# Mutating a nanobody against a Pseudomonas DUF6957 protein

The target, a DUF6957 domain-containing protein from Pseudomonas: MSDAINTVTGLLTHAGTPSEGFTGSMEDAVATVHGGQKPFCIVAEWRIIEVDVDEAFRQFLAQDGLSPQIVYASNVLFHSLNKRQRGDWVRTTFMKSFTHGLLFESVNTLYVLMGHGTQVRGTGEAVLSIGR

The starting nanobody: EVQLVESGGGLVRAGGSLRLSCAASLRPRDVTAAAYGWFRQDPGKEREFVAAISIFNPRTSYPDSVKGRFTISKDNARNAVYLQMNNLKPEDTAVYYCAVGRSLSADPAEYDYWGQGTQVTVSS

In silico complex, binder last:
Amino acid sequence: MSDAINTVTGLLTHAGTPSEGFTGSMEDAVATVHGGQKPFCIVAEWRIIEVDVDEAFRQFLAQDGLSPQIVYASNVLFHSLNKRQRGDWVRTTFMKSFTHGLLFESVNTLYVLMGHGTQVRGTGEAVLSIGR
Amino acid sequence: EVQLVESGGGLVRAGGSLRLSCAASLRPRDVTAAAYGWFRQDPGKEREFVAAISIFNPRTSYPDSVKGRFTISKDNARNAVYLQMNNLKPEDTAVYYCAVGRSLSADPAEYDYWGQGTQVTVSS
Repeated sequence: MSDAINTVTGLLTHAGTPSEGFTGSMEDAVATVHGGQKPFCIVAEWRIIEVDVDEAFRQFLAQDGLSPQIVYASNVLFHSLNKRQRGDWVRTTFMKSFTHGLLFESVNTLYVLMGHGTQVRGTGEAVLSIGR
Repeated sequence: EVQLVESGGGLVRAGGSLRLSCAASLRPRDVTAAAYGWFRQDPGKEREFVAAISIFNPRTSYPDSVKGRFTISKDNARNAVYLQMNNLKPEDTAVYYCAVGRSLSADPAEYDYWGQGTQVTVSS
């Protein structure tokens, strides 16, 4: 197991493990999530970050149906509630579900992960420093 | 907004023990903080770092002045942090503050939310 990345620069630039997301068009991505109950956000240039937590914290999250992954994306393409502009960045809250490697669900928002991305492991401190 | 309320302060003789508690309104699911801290302050002085613990793992940090005497701990289910203070000395007399921040830093500027404090008085 590799050590967790503990700097913002490392989290955002480390090669990480390649991961493939949604390969269809923007229109296809919207069709997949449109009409659902939850707001959605379509992102590119994304990383799934496994947050380095102990078992006690993992179990604490699990009581709420959550796990210790988040997504950072440097390129928002669309937000169904217009809370983000095209080209904005986003950092999610913890993962509620992750469907087919391309639909990342947080408590309040579905994220469609477009194209290629990466997976990395990082400390909670480094994650909280993103955007500072 | 995170609210913090300390309790457990009081008067104790030198050599004695106290356990401070801090109730936090923090929800770890929101990824808003990475550490709990305890600081203390004499009137007219800057806040002094006492202890920190990670929210995400068992990692802790202490200055030499309290290392081996004080133990920070947490209970995520209760959103609580504790400070066990043993072998207390008159120089430990201070108002003790619970804080929440983004790292296990000794620098109070790295802590975004603070409690109102609880008085600890150690008589000789």

The site combined hydrophobic target residues (Phe57, Phe60, Leu61, Phe94, Leu128) with charged ones (Asp54, Asp64, Glu125, Arg132). The nanobody approached it mainly through its three binding loops, CDR1, CDR2 and CDR3. Numbering is sequential along each chain, not an antibody scheme.

Structures and outcomes alike were computed, not measured, with each change in binding read from a structure prediction model's score for the interface. Every round mutated the running best, initially the starting nanobody, and was compared with it.

## Round 1: Pro28 to Glu, Thr32 to Leu, Phe56 to Asn

This variant was far inferior by the score and could not be placed confidently. In CDR1, Pro28 had rested on target Phe57 and Phe60, while Thr32 only grazed target Leu128. In CDR2, Phe56 had packed against target Val53, Phe57 and Gly124, with a backbone hydrogen bond to Asp54. Polar replacements at 28 and 56 probably suited these greasy surfaces poorly.

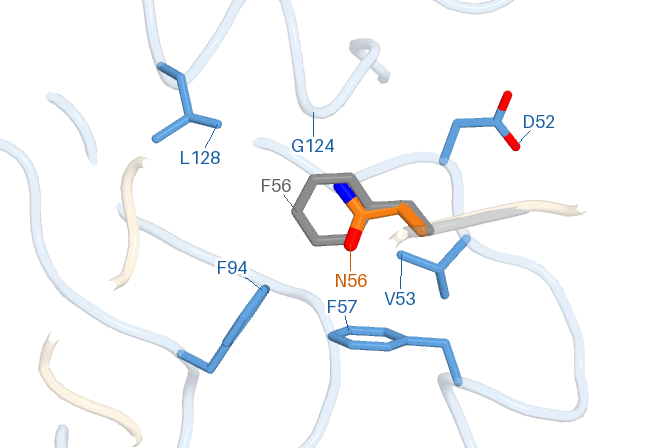
Phe56 to Asn, laid onto the earlier pose near target Val53, Phe57 and Gly124, with the old side chain gray, the new one orange and target residues blue. These views use one predicted model apiece and draw its polar contacts as dashes; the description keeps to bonds found in a majority of the models.

## Round 2: Val31 to Ile, Asn57 to Ser, Arg59 to Ser

The score was about level, so the starting design stayed. In CDR1, Ile31 kept valine's contacts with target Phe94 and Leu128, adding Val127 and a backbone hydrogen bond to Arg91. In CDR2, Ser57 loosened contact with target Asp54, and Ser59 gave up the salt bridge to target Glu125. Gains and losses may have cancelled.

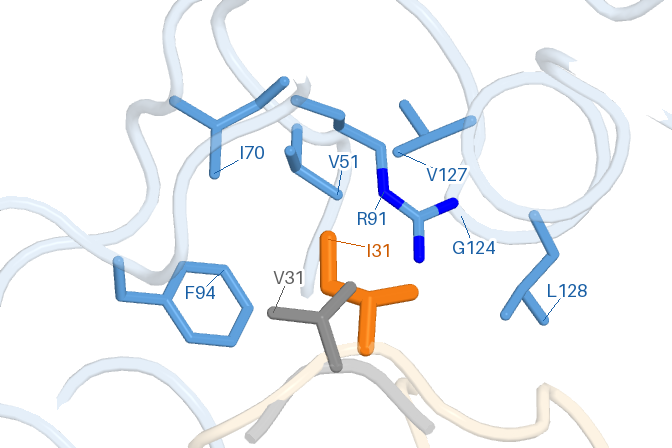
Val31 to Ile near target Arg91, Phe94, Val127 and Leu128.

## Round 3: Ile55 to Leu, Phe56 to Tyr, Arg102 to Thr

These mutations were neither superior nor inferior, and were dropped. Leu55, like isoleucine, only brushed target Phe57. Tyr56 preserved phenylalanine's contacts, suggesting that either aromatic ring fitted. In CDR3, Thr102 removed a positive charge beside target Arg132 and packed on it and Leu128, without net benefit.

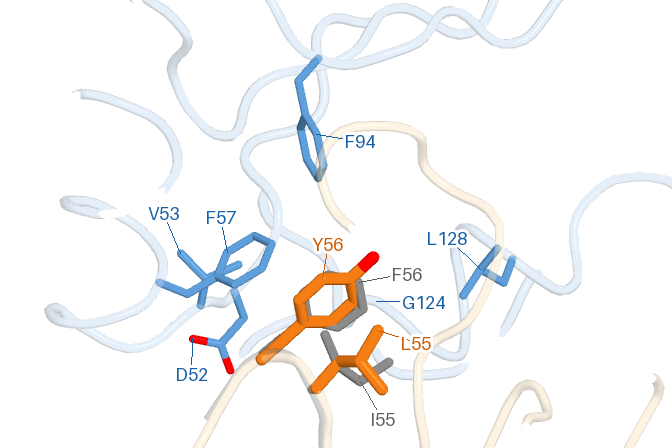
Phe56 to Tyr and Ile55 to Leu near target Val53, Phe57 and Gly124.

## Round 4: Ala33 to Leu, Pro58 to Thr, Arg59 to Lys

The result was a tie by the score, leaving the running best unchanged. Leu33, in CDR1, hardly met target Leu128 despite its extra bulk. In CDR2, Thr58 loosened proline's contact with target Asp54, and Lys59 did not retain the bridge to target Glu125. Binder Arg29 exchanged its salt bridge to target Asp64 for a backbone hydrogen bond to Phe94, while binder Asp30 paired with target Arg91, perhaps compensating.

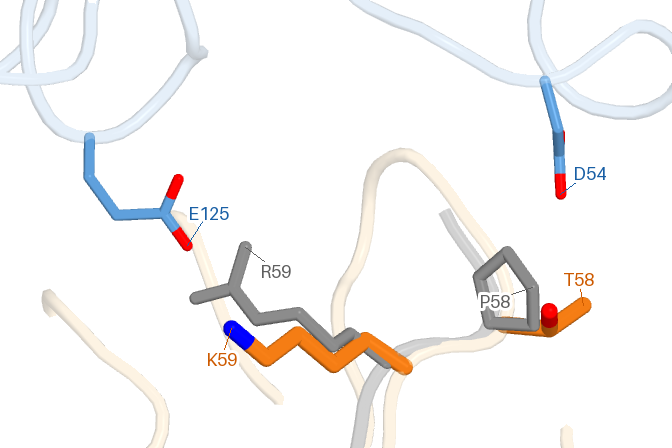
Pro58 to Thr and Arg59 to Lys near target Asp54 and Glu125.

## Round 5: Asp30 to Asn, Phe56 to Asn, Pro58 to Lys

By the score this combination was far inferior, and no reliable pose emerged. Asp30, in CDR1, had only skimmed target Thr93, and Pro58 had leaned on target Asp54. Losing the Phe56 ring, as in round 1, was the likeliest cause, though it was not tested alone.

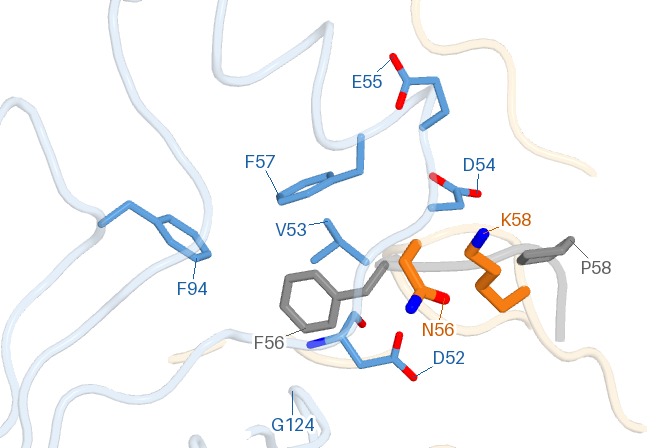
Phe56 to Asn and Pro58 to Lys, laid onto the earlier pose near target Val53, Asp54 and Phe57.

## Round 6: Arg29 to Tyr

This CDR1 mutation was superior by the score and became the running best. Arginine had lain along target Leu61, Asp64 and Leu66, forming a salt bridge with Asp64. Tyrosine instead packed on target Thr93 and Val107 and made a backbone hydrogen bond with Phe94. Binder Asp30 and Val31 also gained packing, on target Thr93 and Val127 respectively. A rigid ring apparently suited this largely uncharged patch better than a flexible cation.

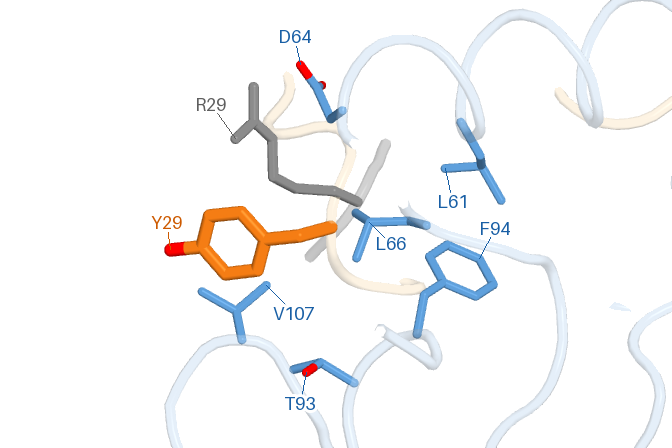
Arg29 to Tyr among target Leu61, Asp64, Thr93, Phe94 and Val107.

## Round 7: Arg102 to Lys

Lysine proved inferior by the score and was not kept. In the running best, Arg102 made only glancing contact with target Glu125 and Leu128. Lys102 packed on target Leu128 and Arg132, bringing two positive charges together. Repulsion may have outweighed the packing in this pose.

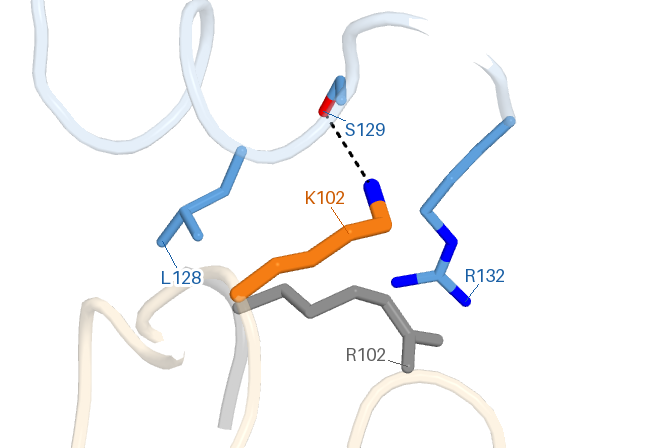
Arg102 to Lys near target Leu128 and Arg132.

## Round 8: Asp30 to Thr, Ala33 to Phe, Ala34 to Val

The score ranked this CDR1 trio inferior, and it was discarded. Thr30 kept the contact with target Thr93, Phe33 still scarcely reached target Leu128, and Val34 added target Gly124 to alanine's contact with Glu125. Binder Tyr29 left target Thr93 and Val107 for Leu66, so the added bulk may have disturbed the loop.

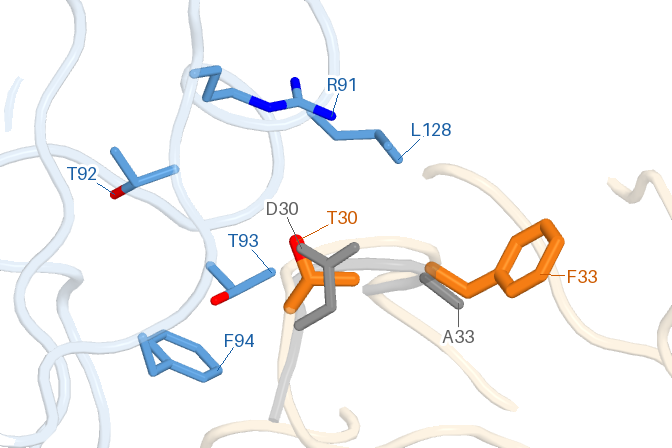
Asp30 to Thr and Ala33 to Phe near target Thr93, Phe94 and Leu128.

## Round 9: Thr32 to Asn, Ala33 to Gly, Arg102 to Lys

Together these were superior by the score, and all three were carried forward. Where threonine had grazed target Leu128, Asn32 hydrogen-bonded to target Arg91 and, through backbone, to Arg132, on which it also packed. Gly33 remained marginal, and Lys102 sat against target Arg132. The pose shifted, moving binder Tyr29 onto target Phe57, Phe60 and Phe94 at the cost of its backbone hydrogen bond.

Lys102 alone had been inferior, so the CDR1 changes probably mattered. An amide can accept hydrogen bonds from arginine, and glycine may have let the loop adjust.

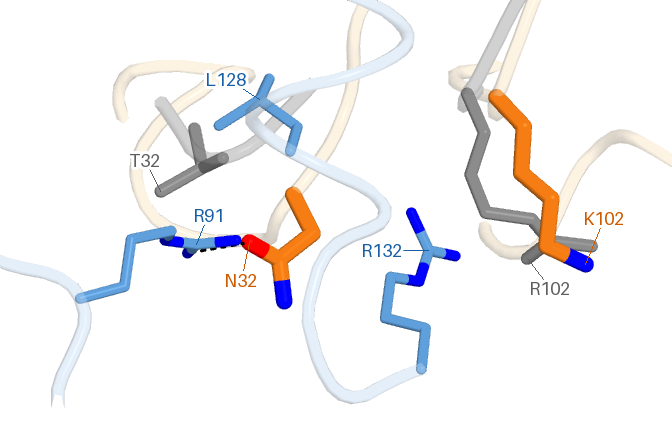
Thr32 to Asn and Arg102 to Lys near target Arg91, Leu128 and Arg132.

## Round 10: Arg27 to Pro, Asn32 to Arg, Leu104 to Phe

A far inferior score ruled this set out. Pro27, in CDR1, lost arginine's faint contact with target Asp64, while Phe104, in CDR3, stayed as peripheral to target Glu125 as leucine. Arg32 forfeited the hydrogen bonds to target Arg91 and Arg132, plausibly because a cation was unwelcome there. The pose shifted, and binder Tyr29 left the target's phenylalanine rings for Thr93.

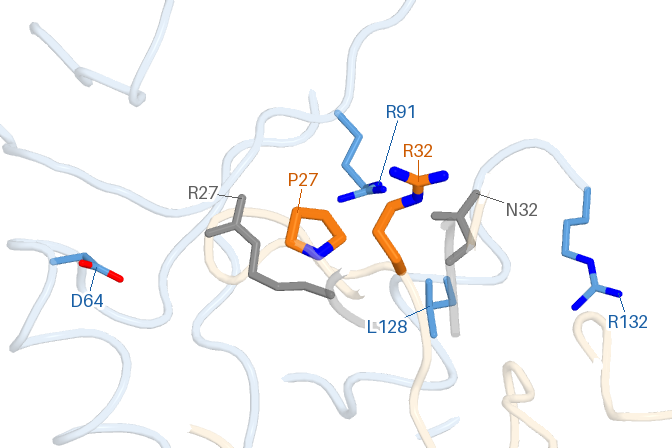
Asn32 to Arg and Arg27 to Pro near target Asp64, Arg91 and Arg132.

## Round 11: Pro28 to Val

Valine was on a par with proline by the score and was not adopted. Neither held a steady target contact in this pose. Binder Arg27 and Tyr29 gained packing on target Phe60 and Leu61 respectively, while binder Asn32 lost its packing on target Arg132.

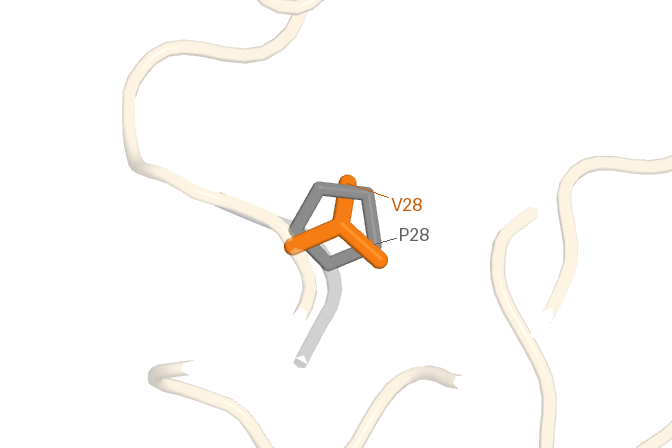
Pro28 to Val, with no target residue close enough to be drawn.

## Round 12: Ala34 to Arg, Ser54 to Arg, Phe56 to Lys

The variant came out far inferior by the score, with no trustworthy pose. Ala34 had packed on target Glu125, which Ser54 in CDR2 only brushed, and Phe56 had by now added target Leu128 to its contacts. The arginines may have crowded the site despite the nearby acid, and lysine was probably a poor substitute for a ring on a hydrophobic patch.

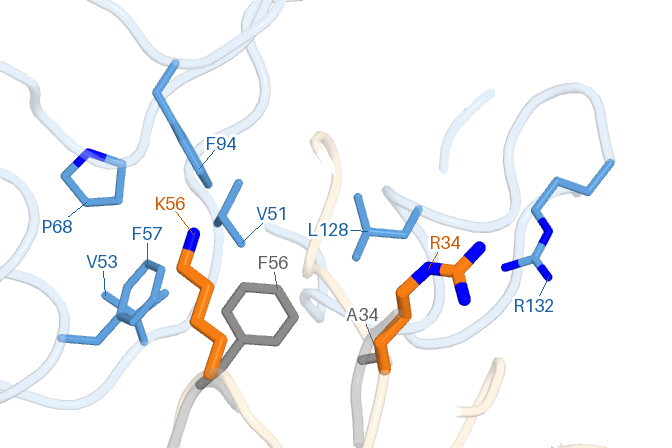
Phe56 to Lys and Ala34 to Arg, laid onto the earlier pose near target Val53, Phe57 and Leu128.

## Round 13: Phe56 to Leu, Ser103 to Gln, Leu104 to Ile

These mutations were far inferior by the score and left the pose uncertain. In CDR3, Ser103 and Leu104 had hardly engaged target Glu125, so suspicion fell on position 56. Leucine is hydrophobic too, which suggests that the ring's broad, flat shape mattered.

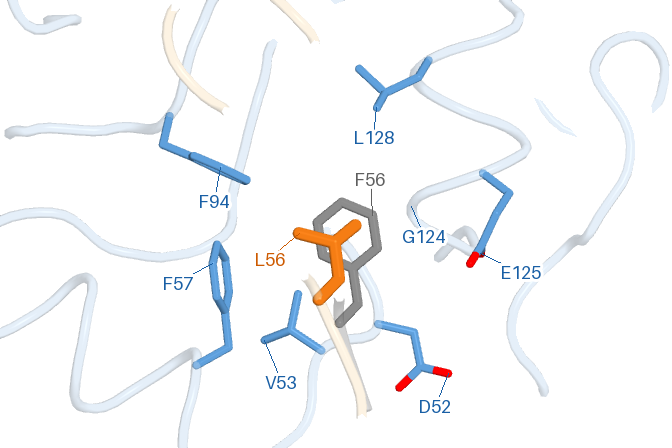
Phe56 to Leu near target Val53, Phe57, Gly124 and Leu128.

## Round 14: Gly33 to Ser, Arg59 to Ser, Lys102 to Arg

The score placed this variant far below the running best, which stood. Ser33, like glycine, skimmed target Leu128, and Arg102, like lysine, lay against target Arg132. Ser59 lost the bridge to target Glu125, and binder Asn32 stopped packing on target Arg132. Similar losses had been tolerated before, so the contacts did not explain the large drop.

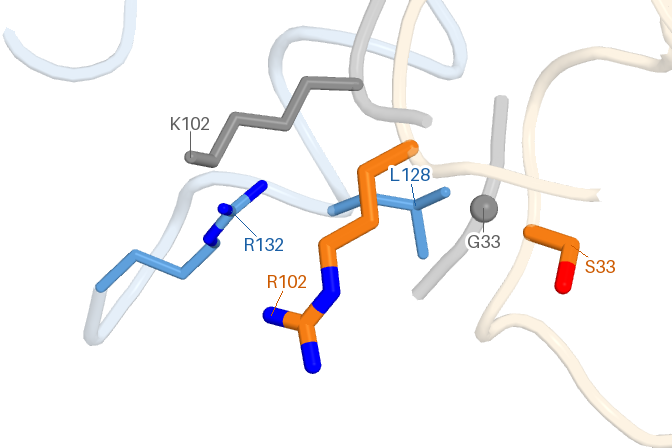
Lys102 to Arg and Gly33 to Ser near target Leu128 and Arg132.

## Round 15: Pro28 to Val, Asp30 to Asn, Arg59 to Ser

This combination was superior by the score and became the running best. Val28, like proline, made no lasting contact, Asn30 just reached target Thr93 where aspartate had not, and Ser59 surrendered the bridge to target Glu125. Binder Arg27, Tyr29 and Ile55 gained packing on target Phe60, Leu61 and Phe57 respectively. The first two gains had appeared without benefit in round 11, so no single cause stood out.

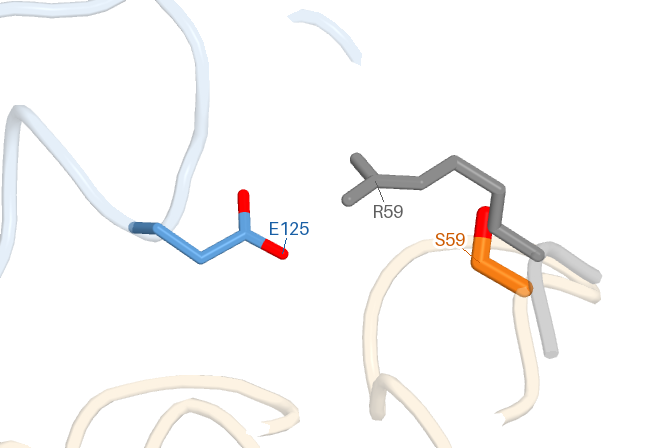
Arg59 to Ser near target Glu125.

## The overall best design

Round 15 gave the best sequence: EVQLVESGGGLVRAGGSLRLSCAASLRVYNVNGAAYGWFRQDPGKEREFVAAISIFNPSTSYPDSVKGRFTISKDNARNAVYLQMNNLKPEDTAVYYCAVGKSLSADPAEYDYWGQGTQVTVSS

It carried Val28, Tyr29, Asn30, Asn32, Gly33, Ser59 and Lys102. It was far superior to the start by the score, and its predicted interface was confident.

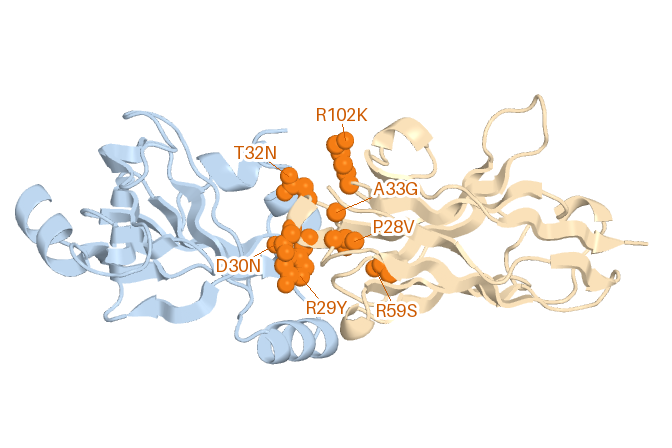
The whole final complex, with the target pale blue, the binder pale orange and side chains that differ from the start as orange spheres.

## What this target wants from a binder

The predictions favor two aromatic anchors on the binder: Phe56, or perhaps tyrosine, against target Val53, Phe57, Gly124 and Leu128, and Tyr29 against target Phe60, Leu61 and Phe94. They also favor a neutral hydrogen-bonding Asn32 beside target Arg91 and Arg132, with small residues at 33 and 34, although these preferences were never isolated.

In the final model, binder Arg27 and Asp112 formed salt bridges with target Asp64 and Arg132 respectively, whereas the original bridges from positions 29 and 59 were dispensable. The best choice at 102 seemed to depend on the rest of the design.

Above all, the predictions argue against a non-aromatic residue at 56, since every variant with one was far inferior, though each carried other mutations. Arginine at 32 and added bulk at 34 also appeared only in inferior designs.